# Side-chain recognition of YqfC by a minibinder

The target is sporulation protein YqfC from Halobacillus.

Target sequence: MSKWQNQLRNWVSQYFDLPADVMLDLPRITTIGSLHAYVENCTGLLHFSDQEVRIQYRRGELSIKGKDLRIKMMLKEELLLEGELQSIDFKELKEGGVE

Starting minibinder: SSLNQIVLAALKEKKIEYIETTGELPLVDEFLSDEENMRKVIKAAIEASEEKGYSKEEIADMIRQIAENIDKSLKDSTDKVLEELLN

Structure prediction before any mutation:
Amino acid sequence: MSKWQNQLRNWVSQYFDLPADVMLDLPRITTIGSLHAYVENCTGLLHFSDQEVRIQYRRGELSIKGKDLRIKMMLKEELLLEGELQSIDFKELKEGGVE
Amino acid sequence: SSLNQIVLAALKEKKIEYIETTGELPLVDEFLSDEENMRKVIKAAIEASEEKGYSKEEIADMIRQIAENIDKSLKDSTDKVLEELLN
């Protein structure tokens, strides 16, 4: 995990009274309007088309839908998307279940 | 996993290897604009996809779709590399 990400994680944990381990398990999505989505703490890319990107994180999956979606940056646990973003949906995998 | 996911995993794997060996952090389209990088990704994608039983036609179609969705300018190099590796 990068030095910047550790510093931000620690600050957010203290301000929101969240344990550091919980923050590591949650995806963080930063948007600039409907034009960019920067996703952190993701573990895999499950699907990519120009209309949908499905992203795995430890506790589940998220779906970003839109038009003309492109993957601009791809790192181990980070993803930068561009396009016309229309929706962001979270689906948490419940204990003992699938999906 | 779906064929789409298999191809994406190959792209991620090879881009991370590139970052680790060079220290460069290119955008995905910049990374794939280099023919050697495109070849490494497509080769890994084909190998993983054939191991799962997908046909060459299915694999080629998915690779073209993903590459063109990343950037339309990648079409010609994608087609060239697919021809070389799926003969």

All structures and binding outcomes here are computational predictions, and none has been measured.

## Helix 1 and the adjoining loop

The first mutant, Lys12Trp + Lys15Trp, ranks far below the starting design, which serves as the baseline. Both lysines lie in the binder's helix 1. Lys12 rests against target Met74 and Lys76 and hydrogen-bonds to the Lys76 backbone, while Lys15 bonds to the Met74 backbone. With the tryptophans, no reliable binding arrangement emerges. Two rigid indoles may be too bulky here, though either could be responsible.

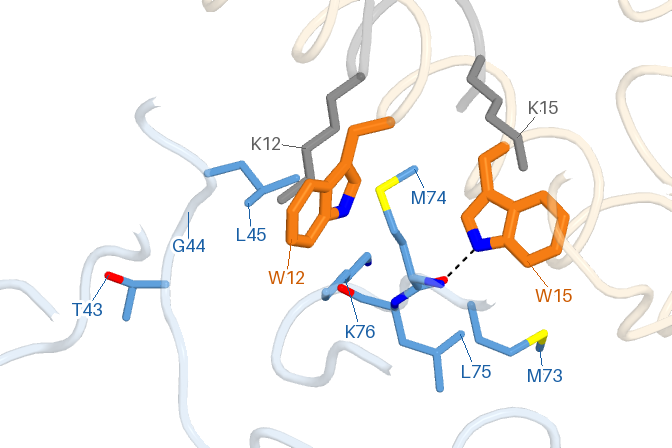
Lys12Trp + Lys15Trp near target Leu45 and Met73 to Lys76, with old side chains gray, new ones orange and target residues blue. In every panel, a dashed line is a polar contact in that particular model; the text counts only contacts that most of the models share.

Lys15Tyr alone is predicted to be neutral and is not kept. The ring lies against target Met74, replacing the backbone hydrogen bond. Binder Leu25 gains contact with target Met73 while binder Leu8 loses target Leu45, so the exchanges appear to balance.

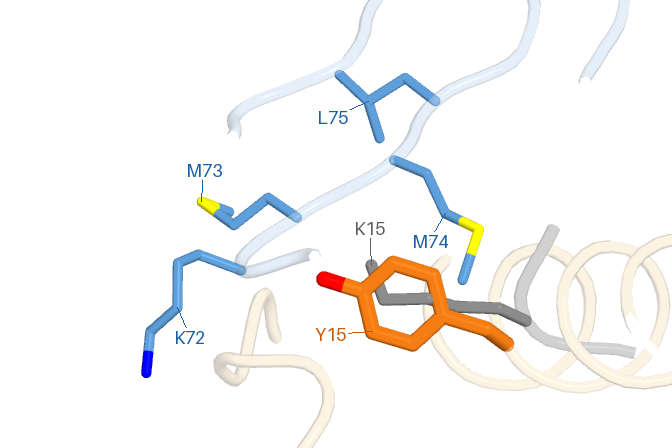
Lys15Tyr beside target Met73 and Met74.

Pro26Val, in the binder loop after helix 1, scores far below the baseline. The proline only grazes target Met73, yet the mutant has no dependable pose. Contacts do not explain this, although a β-branched residue might alter the loop's shape.

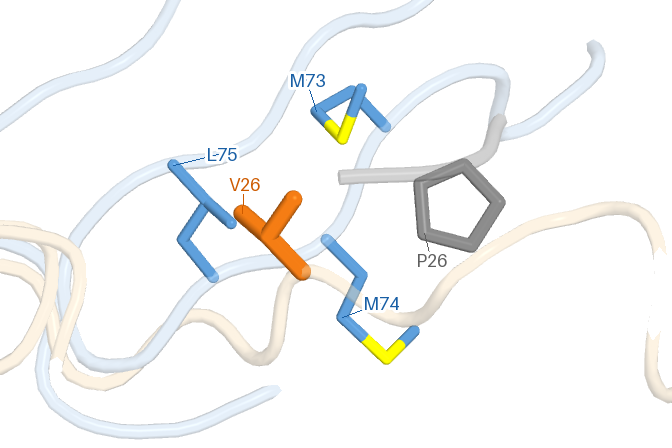
Pro26Val laid onto the earlier pose, near target Met73 to Leu75.

Gln5Glu + Leu8His is predicted to be strongly deleterious. In helix 1, Gln5 touches target Leu46, and Leu8 nestles against target Leu45, His47 and Phe48. The mutant cannot be placed with confidence. A polar imidazole plausibly suits this largely nonpolar patch poorly, but the pair does not separate the two effects.

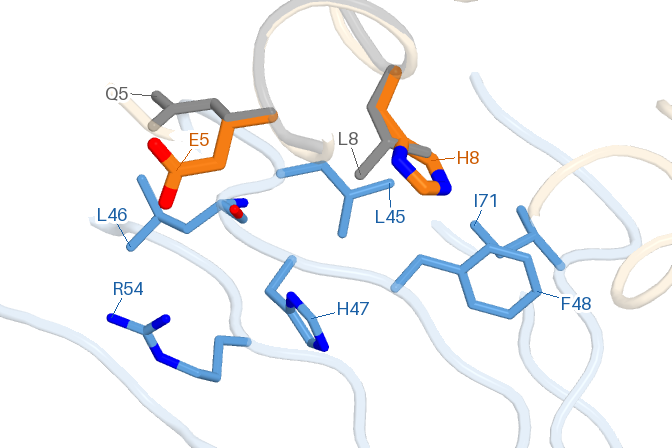
Gln5Glu + Leu8His laid onto the earlier pose, near target Leu45 to Phe48.

Lys12Arg + Leu27Asn also ranks much lower. Arginine keeps the charge of Lys12 with a broader tip, and asparagine makes polar a loop residue that leans on target Lys72. Again the binding mode is uncertain, and neither mutation can be singled out.

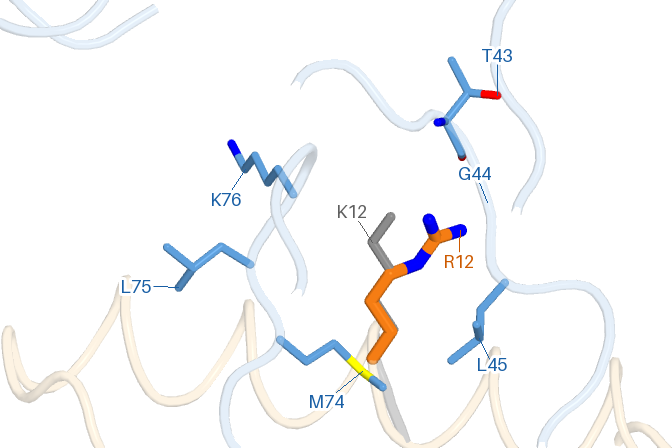
Lys12Arg laid onto the earlier pose, near target Leu45 and Met74 to Lys76.

## Helix 4 and the surface around target Met74

Ala67Ile is predicted to be beneficial and becomes the baseline. Neither residue at this helix 4 position makes a lasting contact with the target. The larger side chain may improve the binder's internal packing and steady its neighbors Ile66 and Ile70, which meet target Phe48, but the contacts cannot establish that.

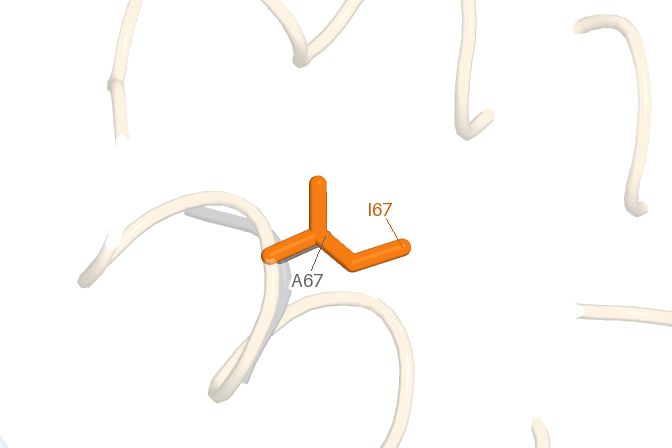
Ala67Ile, with no target residue close enough to be drawn.

Leu11Phe is far inferior by the score. Leucine in helix 1 fits against target Met74, whereas phenylalanine scarcely reaches it. Since both are hydrophobic, shape is the likely difficulty: a flat ring may not fit where the branched chain does.

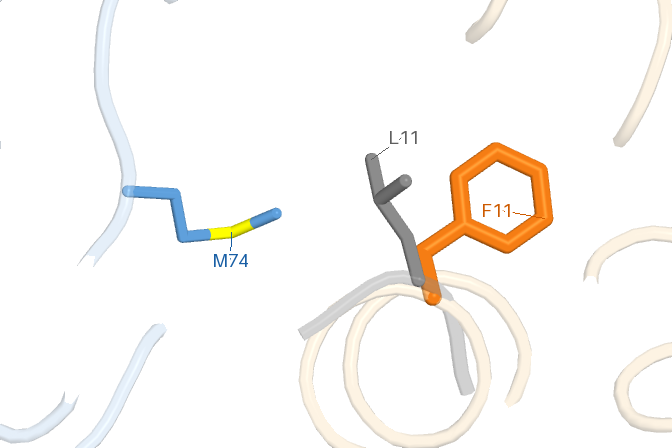
Leu11Phe beside target Met74.

Lys12Gln + Lys15Tyr scores above the baseline and is carried forward with Ile67. Gln12 stays against target Met74 and hydrogen-bonds to the backbone of Leu75 instead of Lys76. Tyr15 covers target Met73 and Met74, whose flexible sulfur-containing chains suit an aromatic partner. Binder Leu8, Ile16 and Leu25 gain contacts with target Met74, Leu75 and Met73, respectively. Removing positive charge near target Lys76 may also help. Tyr15 alone was neutral before Ala67Ile, so the gain may come from Gln12 or from the combination.

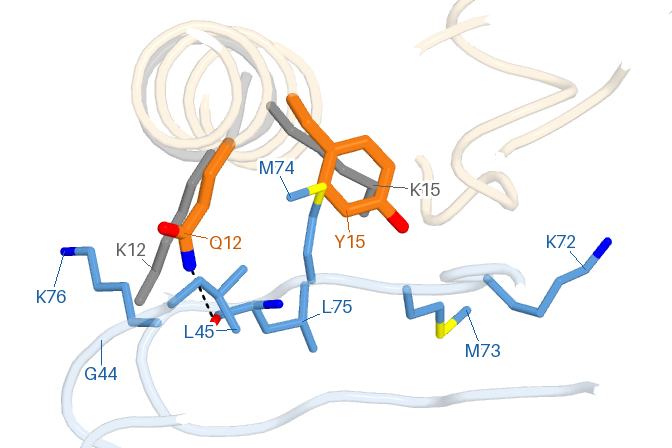
Lys12Gln + Lys15Tyr near target Met73 to Lys76.

Ile70Phe, in helix 4, ranks lower. The ring keeps target Phe48 and extends to target Ile71 and Met74, and binder Asn69 reaches target Ser49. However, binder Ile66 loses Phe48, suggesting that the extra reach disturbs an existing fit.

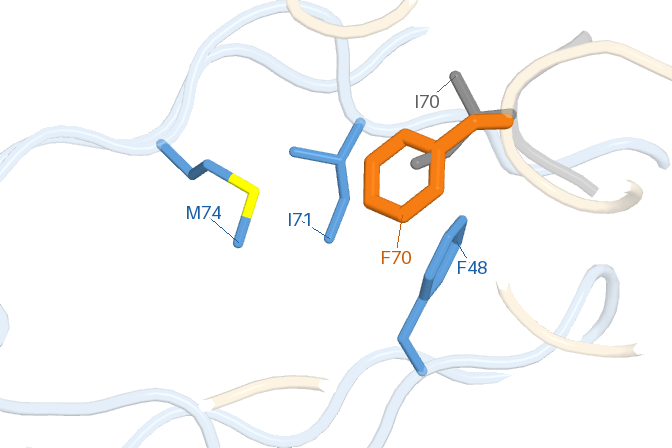
Ile70Phe among target Phe48, Ile71 and Met74.

For Gln12Met + Tyr15Leu, the predicted effect is strongly deleterious. Met12 touches target Met74 and Leu75 but has no side-chain donor for the backbone hydrogen bond. Leu15 keeps Met74 and loses Met73, and binder Leu8 and Val28 both part from Met74. Hydrophobicity alone seems insufficient at this pair of positions.

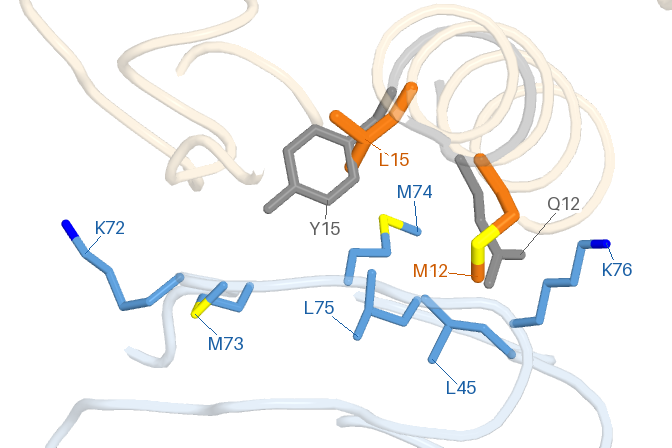
Gln12Met + Tyr15Leu near target Met73 to Leu75.

## The rim of the interface

Leu25Gln + Leu27Ser ranks level with the baseline, which stays unchanged. The loop leucines lie against target Met73 and Leu75, and against Lys72 and Met73, respectively. Their polar replacements make only glancing contact, while binder Tyr15 gains target Leu75. This loop packing appears dispensable, so losing Leu27 is unlikely by itself to explain the Lys12Arg + Leu27Asn result.

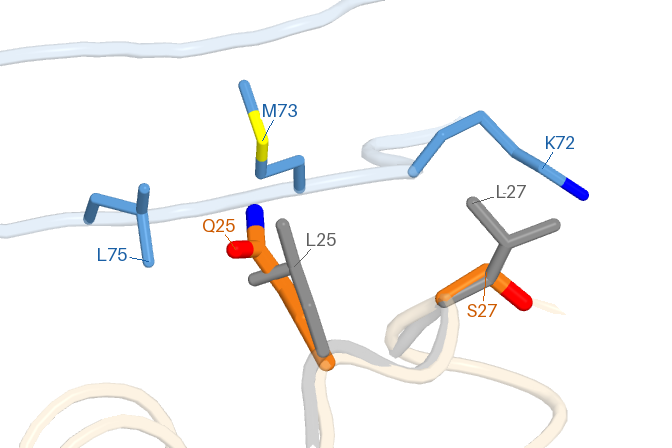
Leu25Gln + Leu27Ser near target Lys72, Met73 and Leu75.

On its own, Gln5Glu is predicted to be neutral and is not retained. Glutamate is similar in size to glutamine and rests on target Leu46 as before. This points to Leu8His as the likelier problem in the earlier pair, although the baseline has since changed.

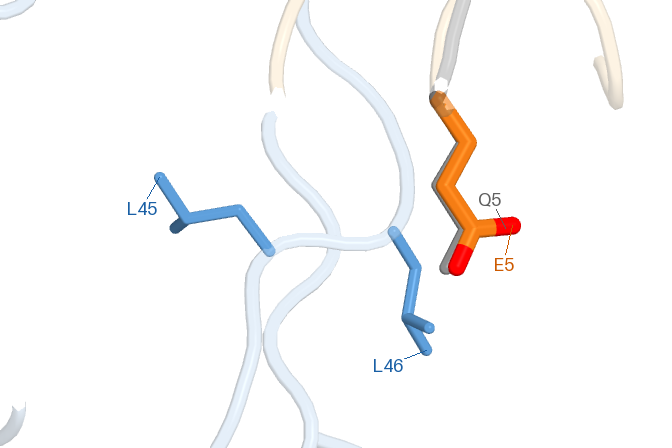
Gln5Glu beside target Leu45 and Leu46.

Glu20Asp + Pro26Arg scores about the same as the baseline and is also set aside. The shorter acid in helix 1 loses the salt bridge to target Lys76, Arg26 makes no persistent contact, and binder Tyr15 gains target Leu75. Neither the bridge nor the proline looks essential, so the Pro26Val result may reflect something particular to valine or to the earlier background.

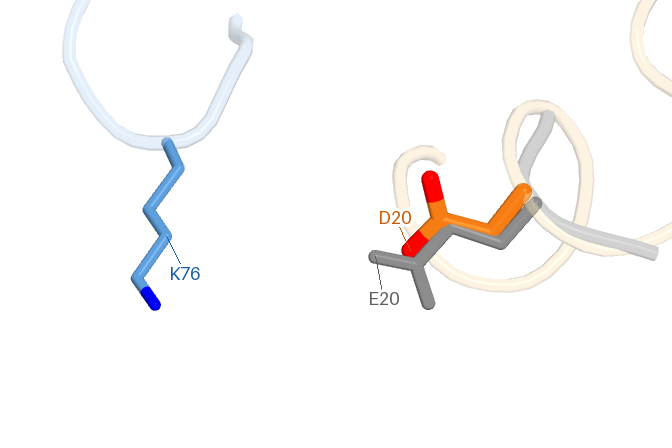
Glu20Asp and target Lys76.

## Helices 1 and 2 along the target strands

Asn4Gln + Ile16Lys, both in helix 1, ranks far lower. Gln4 retains the hydrogen bond to the backbone of target Phe48 and adds one to His47, and binder Gln5 bonds to the backbone of target Leu46. Lys16, however, gives up the isoleucine's contacts with target Leu75 and Lys76, perhaps through repulsion from the latter. Binder Leu8 loses target His47 and Met74, and binder Tyr15 loses target Met73. The new hydrogen bonds apparently cannot offset the lost packing, whichever mutation causes it.

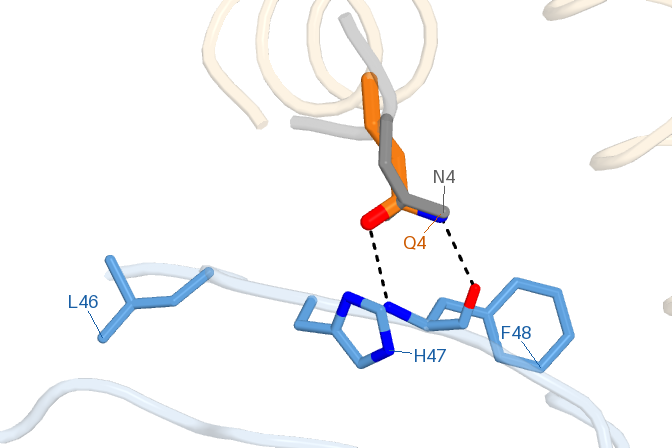
Asn4Gln near target Leu46, His47 and Phe48.

Asn4Trp + Val28Trp is likewise much inferior by the score. Trp4 spreads over target Leu45 to His47 but lacks the bond to the Phe48 backbone. In helix 2, Trp28 keeps the valine's contacts with target Lys72 to Met74, including the main-chain hydrogen bond to Lys72, and adds Ile71. Meanwhile binder Gln5 loses target Leu46, and binder Leu8 loses Leu45 and His47. The added bulk may displace the start of helix 1.

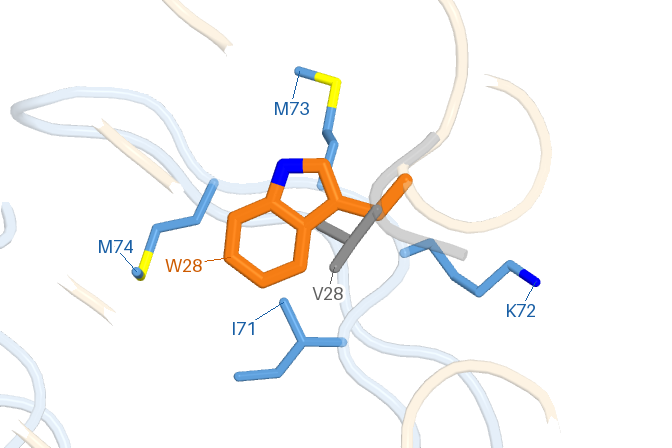
Val28Trp near target Ile71 to Met74.

Tyr15Arg is predicted to be deleterious. Arginine hydrogen-bonds to the backbone of target Met74, as the original lysine did, but gives up the ring's contacts with both methionines. Binder Leu8 and Val28 lose Met74 and binder Ile16 loses target Leu75, though Val28 gains target Ile71. In this background, tyrosine seems to support the surrounding packing.

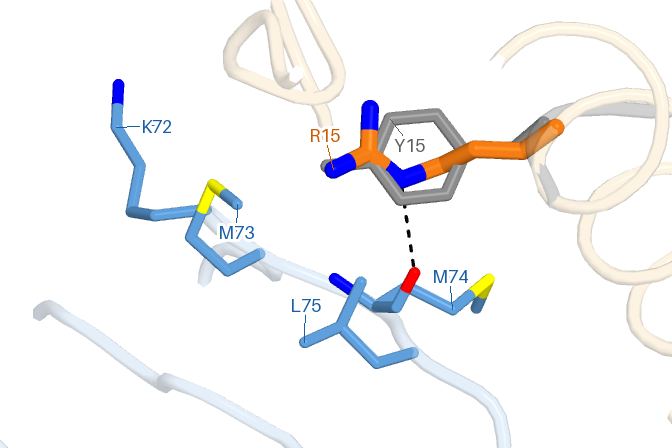
Tyr15Arg beside target Met73 and Met74.

Leu8Tyr falls far below the baseline in score. Tyrosine keeps target Leu45 and Phe48 but loses His47 and Met74, and binder Ile66 and Ile70 both come away from Phe48. The longer ring probably crowds the place where helices 1 and 4 meet the target.

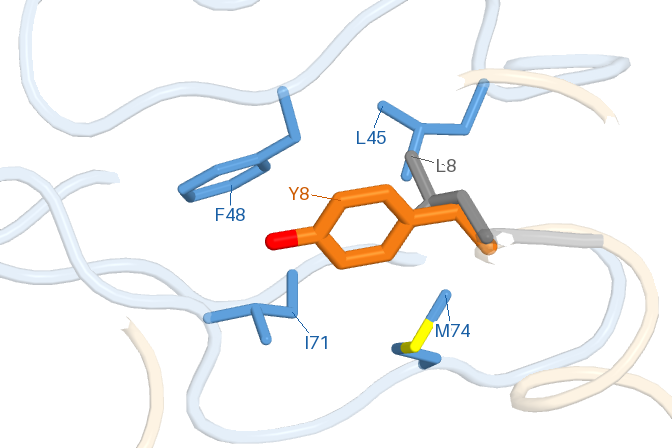
Leu8Tyr near target Leu45, Phe48, Ile71 and Met74, with the old binder laid onto the new pose.

Tyr15Arg + Asp29Glu ranks lower. Glu29 in helix 2 preserves the salt bridge to target Lys72, and Arg15 both touches target Met74 and bonds to its backbone. Binder Leu8, Ile16 and Val28 lose the same contacts as with Tyr15Arg alone, so the arginine probably accounts for the decline.

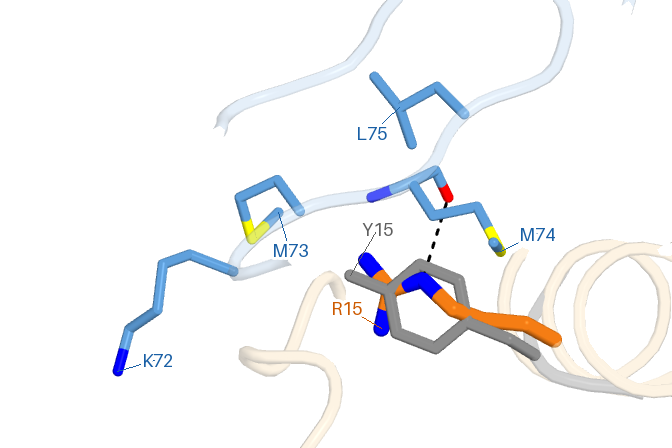
Tyr15Arg near target Lys72 to Leu75.

Gln12His + Glu20Asp is predicted to be neutral and is not adopted. His12 lies against target Leu45 and Met74 and hydrogen-bonds to the backbones of Met74 and Leu75. Asp20 only brushes target Lys76, and binder Leu8 loses Met74. Histidine appears able to fill the glutamine's role as a moderately sized hydrogen-bonding residue.

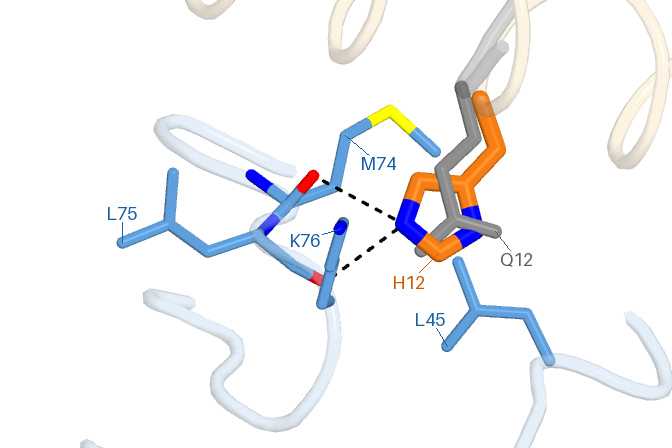
Gln12His near target Leu45 and Met74 to Lys76.

## The assembled interface

The best design carries Lys12Gln + Lys15Tyr + Ala67Ile. It ranks far above the start, and its interface is predicted with confidence.

Final minibinder: SSLNQIVLAALQEKYIEYIETTGELPLVDEFLSDEENMRKVIKAAIEASEEKGYSKEEIADMIRQIIENIDKSLKDSTDKVLEELLN

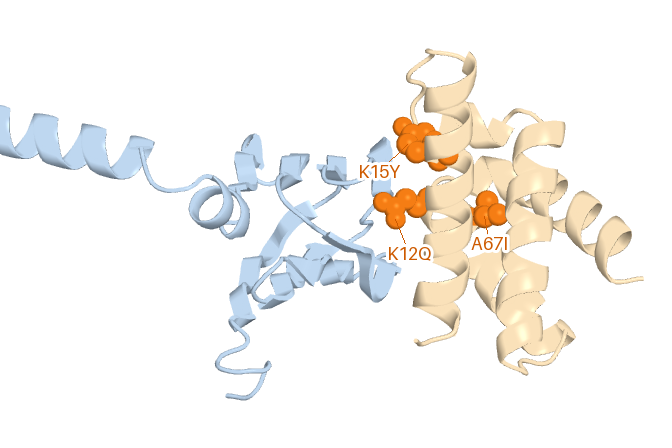
The final complex, with the target pale blue, the binder pale orange and side chains that differ from the start as orange spheres.

The predictions favor close nonpolar packing around target Phe48 and Met74. Binder Leu8 spans both, Leu11 meets Met74, and Ile66 and Ile70 meet Phe48. Branched aliphatic chains suit these sites, and aromatic replacements at 8, 11 and 70 all rank lower. Isoleucine is also preferred to alanine at 67, away from the target.

Along target Met73 to Lys76, the favored binder combination is a medium-sized, uncharged hydrogen-bond donor at 12, tyrosine at 15 and nonpolar Ile16. Binder Asn4 and Val28 bond to the target backbone at Phe48 and Lys72, and binder Asp29 pairs with Lys72, though none of these three is tested alone. Binder positions 5, 20, 25 and 27 are more forgiving.

The predictions argue against valine at 26, arginine at 15, the tryptophan pairs tried, and trading the packing around Phe48 and Met74 for extra bulk or hydrogen bonds.